The target was a lysozyme inhibitor from Xanthomonadaceae, possibly a single domain of that protein.

Target sequence: MDRKLYLSSLFLVAMSGACLAGEKNGENWLVGTWVLCEDPDNSPKDSLQFNADGTGLSIRSKGNIELLHRHSGQDVQLLANANGYAIPIQLKASESFDKLMLYSEKTKNTSIYVRDDSPLAKDCSVK

Starting nanobody, numbered sequentially: QVQLQESGGGLVQAGGSLTLSCAVSGLTISDYFMGWFRQAPGKEREFVAAIMGDSDLAYYTDSVKGRFTISRDNAKNTVFLQMNSLKPEDTAVYYCAALRLTTTGIGRFDTDADYWGQGTQVTVSS

All structures were predicted, and every outcome came from comparing modelled complexes rather than from measurement.

## Trial 1

After mutation of F to Y at position 33 in CDR1, predicted affinity was about that of the starting design, which remained the working design. F33 had packed against target L79. The tyrosine also reached target L78 and P88 and hydrogen bonded to the L78 backbone, but these additions brought no evident benefit in this background.

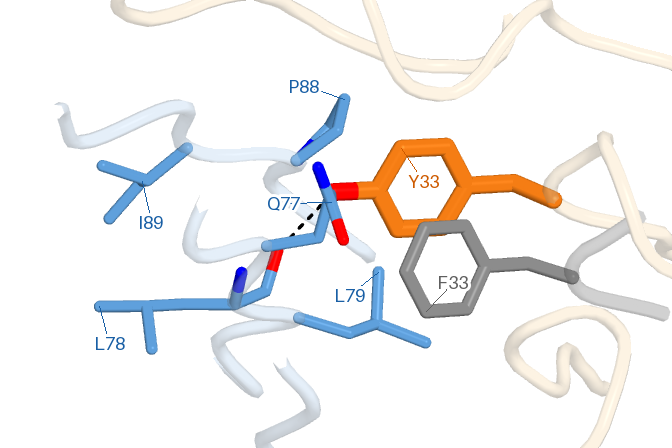
F to Y at position 33 (old side chain gray, new orange), with target residues including L78, L79 and P88 in blue. Dashes in these pictures mark polar contacts in a single prediction; the text counts only contacts that most of the models share.

## Trial 2

In the variant combining D to E at position 54 (CDR2) with G to F at position 107 (CDR3), predicted recognition of the target was poorer. D54 had formed a salt bridge with target R70, and G107 a backbone hydrogen bond with target P88. The variant could not be placed reliably, and neither mutation could be blamed individually.

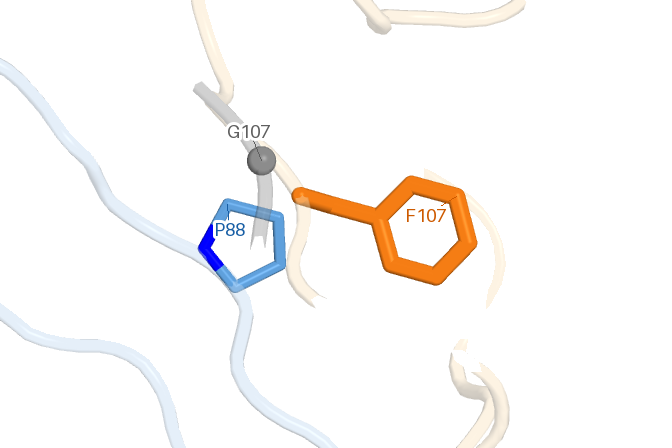
G to F at position 107 near target P88, superposed on the earlier pose.

## Trial 3

Following L to Q at position 57 (CDR2) and L to I at position 99 (CDR3), the nanobody was predicted to bind far more weakly. L57 had rested against target D53 and G54, and L99 against target P88. Added polarity or altered branching could have disturbed this packing, but the pose was too uncertain to tell.

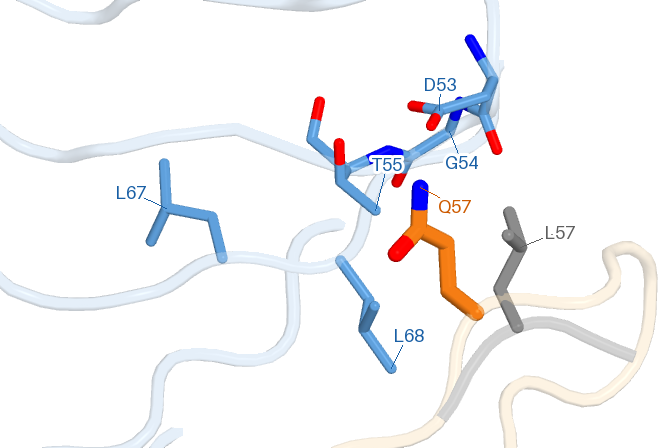
L to Q at position 57 near target D53, G54 and L68, superposed on the earlier pose.

## Trial 4

When G to R at position 107 was introduced, the modelled complex was weaker and had no dependable pose. The glycine backbone had bonded directly to target P88, and so close an approach may have left little room for a long, charged side chain.

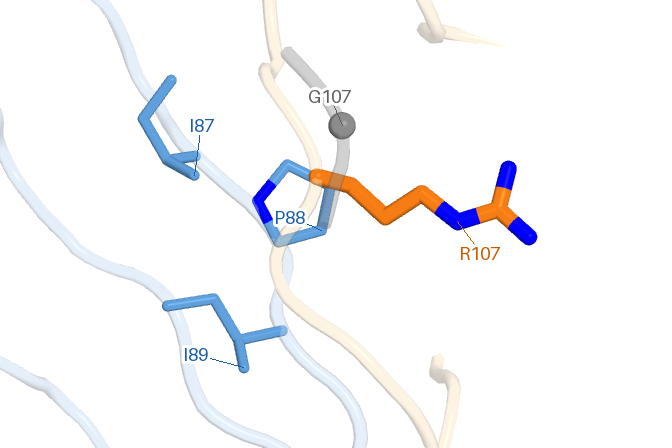
G to R at position 107 near target I87, P88 and I89, superposed on the earlier pose.

## Trial 5

Two changes were made: M to I at position 52 (CDR2) and G to A at position 107. Predicted binding improved, and this variant became the working design. I52 kept the methionine's contacts with target L68, H69 and R70 and added Q77 and L78. A107 preserved the backbone bond to target P88, while binder L101 gained packing on target P88, I89 and Q90. A compact hydrophobic residue may have suited the leucine-rich surface at 52, and a methyl group may have steadied CDR3, but their contributions were not separated.

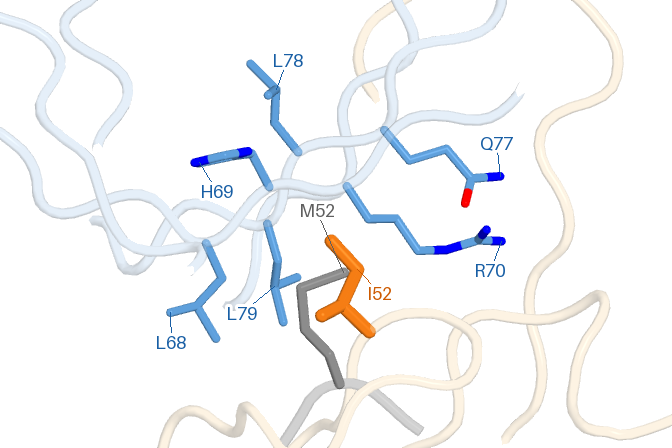
M to I at position 52, with target L68, H69, R70, Q77 and L78.

## Trial 6

Introduced into CDR3, G to R at position 105 severely compromised predicted affinity, and the model could not settle on a pose. G105 had made a backbone hydrogen bond with target Q90. This stretch of the loop may have depended on the small size or conformational freedom of glycine.

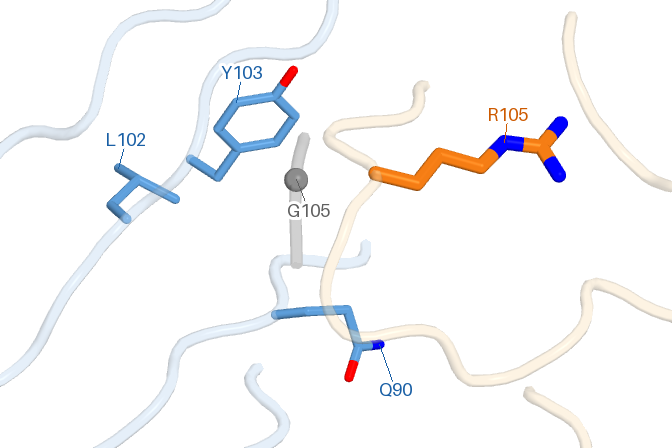
G to R at position 105, with target Q90, L102 and Y103.

## Trial 7

With L to P at position 101 in CDR3, predicted affinity decreased relative to the working design. The leucine had packed on target P88, I89 and Q90, whereas proline touched Q77 instead. Binder T104 also lost contact with target L91 and K92, although binder Y59 gained a hydrogen bond to the target L68 backbone. The rigid proline ring may have reshaped the loop unfavorably.

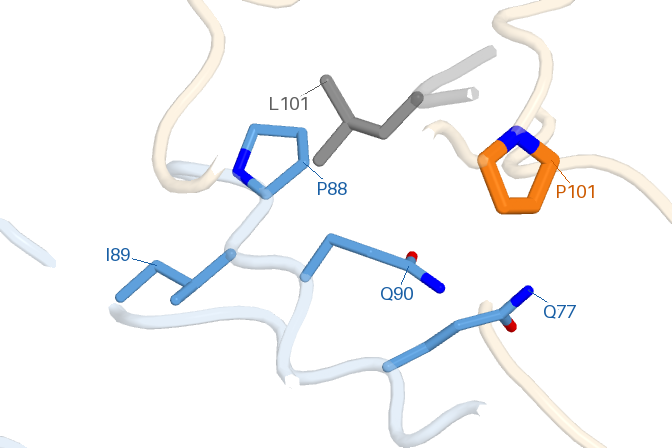
L to P at position 101, with target Q77, P88, I89 and Q90.

## Trial 8

In the variant with A to L at position 107, predicted recognition was much poorer, and no trustworthy pose emerged. A107 had held the backbone bond to target P88. Since uncharged leucine fared badly as well as arginine, bulk was a likelier problem than charge alone.

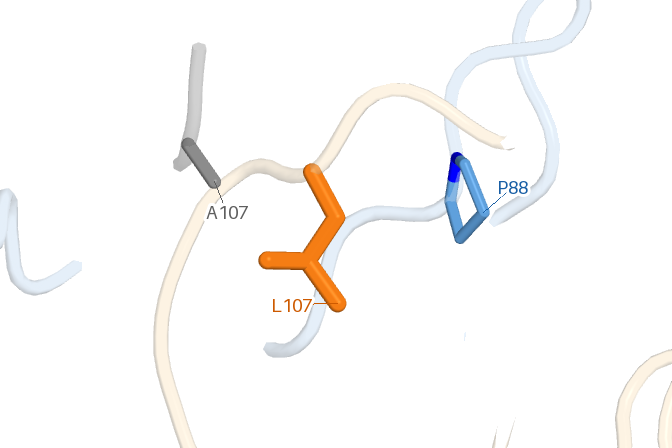
A to L at position 107, with target P88.

## Trial 9

Following Y to S at position 59 in CDR2, the nanobody was predicted to bind more strongly, and the mutation was carried forward. In the working design, Y59 had hydrogen bonded to the backbone of target E66 and L67 and packed on both, as well as on L68, L79, A80 and N81. Serine touched only L79.

Elsewhere, binder Y60 gained a backbone hydrogen bond to target N81, and A107 gained packing on target P88. Binder F33, I52 and L101 lost contact with target L78, H69 and P88, respectively. Removing the ring may have let the nanobody seat better, though the contacts alone did not explain the gain.

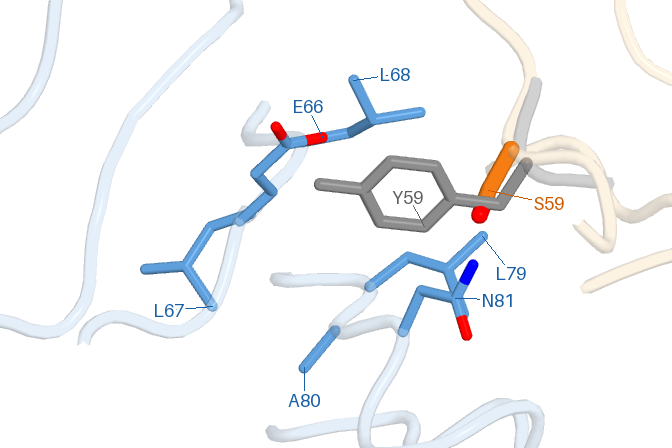
Y to S at position 59, with target E66, L67, L68, L79 and N81.

## Trial 10

When R to Y at position 108 was introduced into CDR3, the predicted strength of the complex was essentially no different, and arginine was retained. R108 had packed on target Y85 and I87, and tyrosine kept only the I87 contact. Neither the positive charge nor the Y85 contact appeared essential.

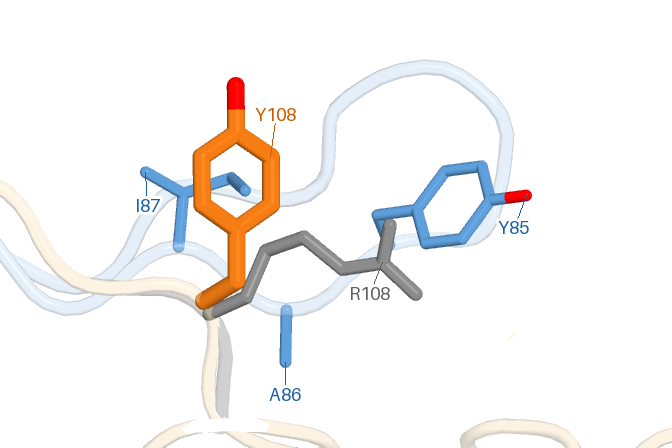
R to Y at position 108, with target Y85, A86 and I87.

## Trial 11

The change from F to Y at position 33 was made again, now alongside I52, S59 and A107. Predicted binding improved, and Y33 joined the working design. F33 had packed on target Q77, L79 and P88. Y33 exchanged Q77 for L78 and hydrogen bonded to the L78 backbone, plausibly through its added hydroxyl. The same tyrosine contacts had brought no gain in trial 1, so their value apparently depended on the intervening mutations.

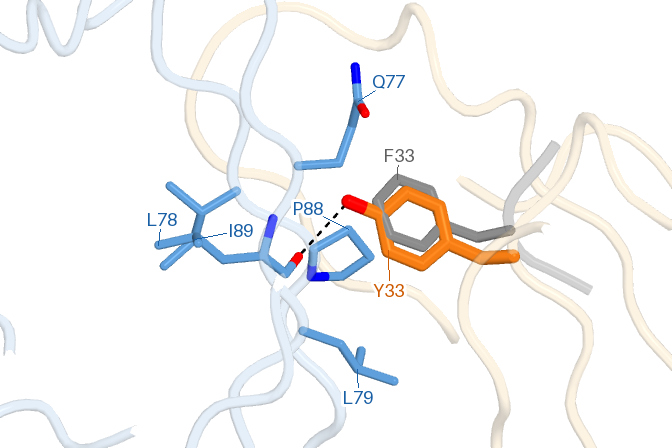
F to Y at position 33, with target Q77, L78, L79 and P88.

## Trial 12

Introduced together into CDR3, G to L at position 105 and I to L at position 106 gave a greatly reduced predicted affinity. The pose shifted, and L105 merely grazed target I89 and Q90, without the glycine's backbone bond. L106 kept the isoleucine's contact with target I89 but lost L102. Binder Y33 and A107 also lost packing on target L78 and P88, respectively. The result was consistent with a need for glycine at 105, although either mutation could have contributed.

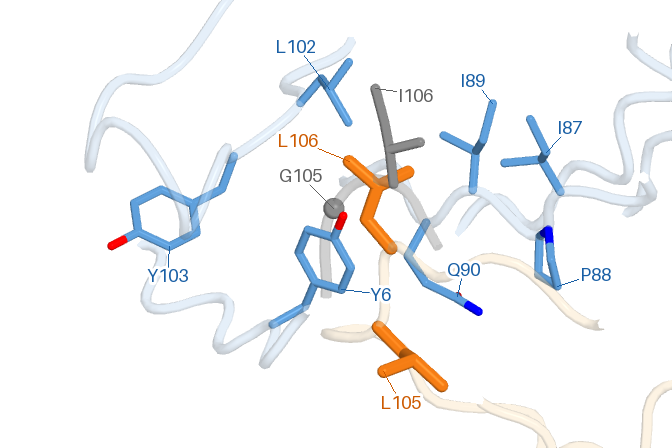
G to L at position 105 and I to L at position 106, with target I89, Q90 and L102.

## Trial 13

With Y to W at position 33 and L to Y at position 99, predicted affinity fell. W33 still packed on target L78, L79 and P88 but lacked the hydrogen bond to L78. Y99, like the leucine, touched target P88. Binder L101 and A107 lost packing on target Q77 and P88, respectively. The missing bond or crowding by two larger side chains around P88 could have accounted for the decline.

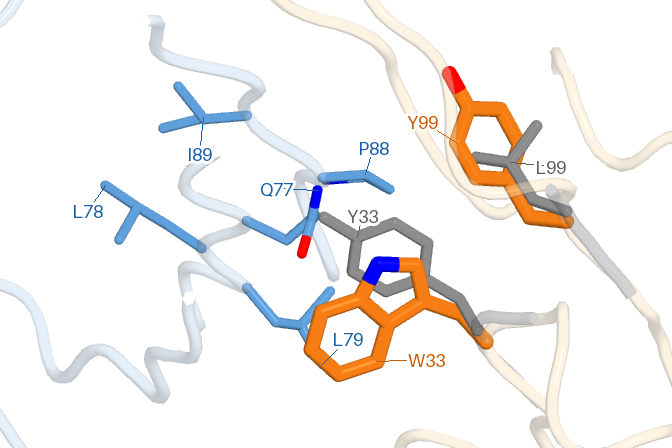
Y to W at position 33 and L to Y at position 99, with target L78, L79 and P88.

## Trial 14

In the variant with G to V at position 105 and A to I at position 107, predicted recognition was far poorer. The backbone bonds to target Q90 and P88 both disappeared. V105 lay against target E105, and I107 only brushed target I87. Binder I106 moved from target I89 and L102 to P88. The two branched side chains seemed to have displaced CDR3 from the target strand.

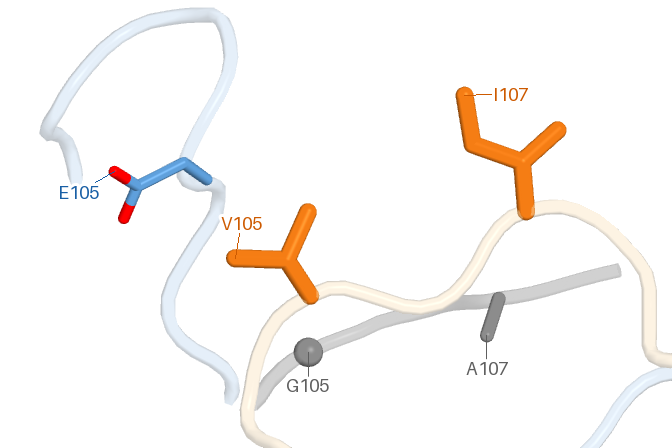
G to V at position 105 and A to I at position 107, with target E105 and the old binder superposed on the new pose.

## Trial 15

Following I to K at position 51 and D to L at position 54, both in CDR2, the nanobody was predicted to bind about as strongly as before, and neither mutation was kept. Either residue at 51 made only marginal contact with target L79. L54 gave up the salt bridge and scarcely reached target R70, while binder I52 gained contact with target H69. The salt bridge thus appeared dispensable, unless the other changes compensated for it.

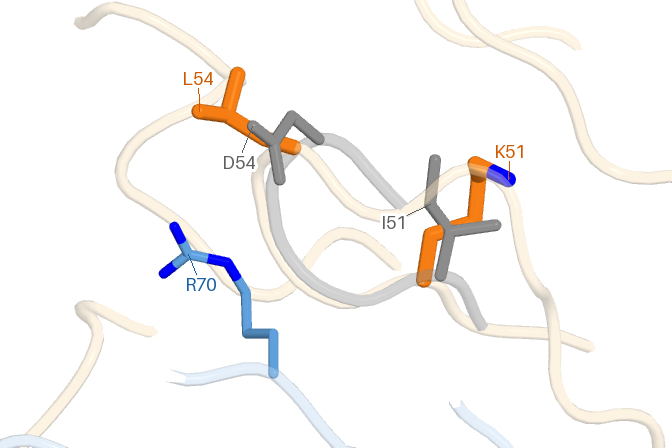
I to K at position 51 and D to L at position 54, with target R70.

## Trial 16

When I to W at position 52 was introduced, the modelled complex was much weaker. Tryptophan added target H69 and L79 to the isoleucine's contacts with L68, R70, Q77 and L78. However, binder Y33 lost its hydrogen bond and packing with target L78, binder L57 left target L68, and binder D62 came close to the like-charged target E66. The large ring probably gained its contacts at its neighbors' expense.

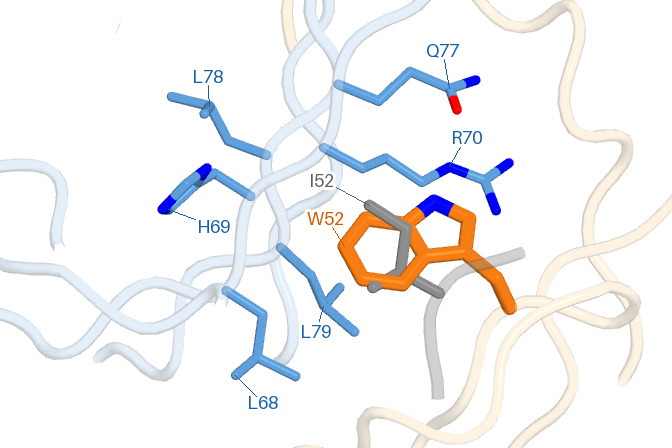
I to W at position 52, with target L68, H69, R70, Q77, L78 and L79.

## Trial 17

Two changes were made: D to N at position 54 and G to V at position 105. The outcome was a large decline in predicted binding. N54 lost the salt bridge and had little contact with target R70. V105 kept the backbone bond to target Q90, and binder I52 gained contact with target H69. These contacts did not explain so large a decline. Because losing the salt bridge had been tolerated in trial 15, replacement of G105 was the likelier cause, though it was not isolated.

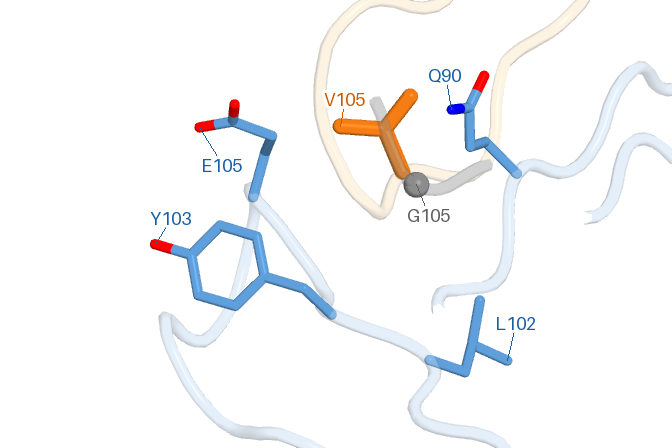
G to V at position 105, with target Q90, L102, Y103 and E105.

## Final design and target preferences

The best design was that of trial 11, carrying Y33, I52, S59 and A107. Its interface was modelled with confidence, and it was predicted to bind far better than the starting nanobody.

Final sequence: QVQLQESGGGLVQAGGSLTLSCAVSGLTISDYYMGWFRQAPGKEREFVAAIIGDSDLASYTDSVKGRFTISRDNAKNTVFLQMNSLKPEDTAVYYCAALRLTTTGIARFDTDADYWGQGTQVTVSS

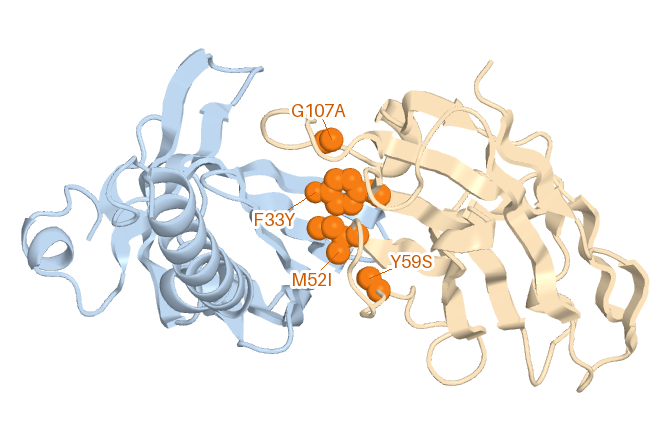
The final complex, with the target pale blue, the binder pale orange and the mutated side chains as orange spheres.

The predictions favored a CDR3 lying closely along a target strand, with binder G105, A107 and F109 bonded backbone to backbone with target Q90, P88 and A86. Glycine was preferred at 105 and alanine or glycine at 107. Hydrophobic binder residues accompanied this pairing, with I106 on target I89 and L102, and L99 on target P88.

On the neighboring target surface around L68, L78 and L79, the models favored a medium-sized hydrophobic residue at binder position 52, a small serine at 59 and, in that setting, a tyrosine at 33 able to bond to the L78 backbone. Binder positions 51, 54 and 108 appeared more permissive. Framework residues F47, Y60 and K65 contacted target G84 and A86, N81, and E66, respectively, but were never varied.

The predictions argued against replacing G105, exceeding alanine's size at 107, and placing proline at 101 or tryptophan at 52. Overall, they favored close backbone pairing and well-fitted side chains over added bulk.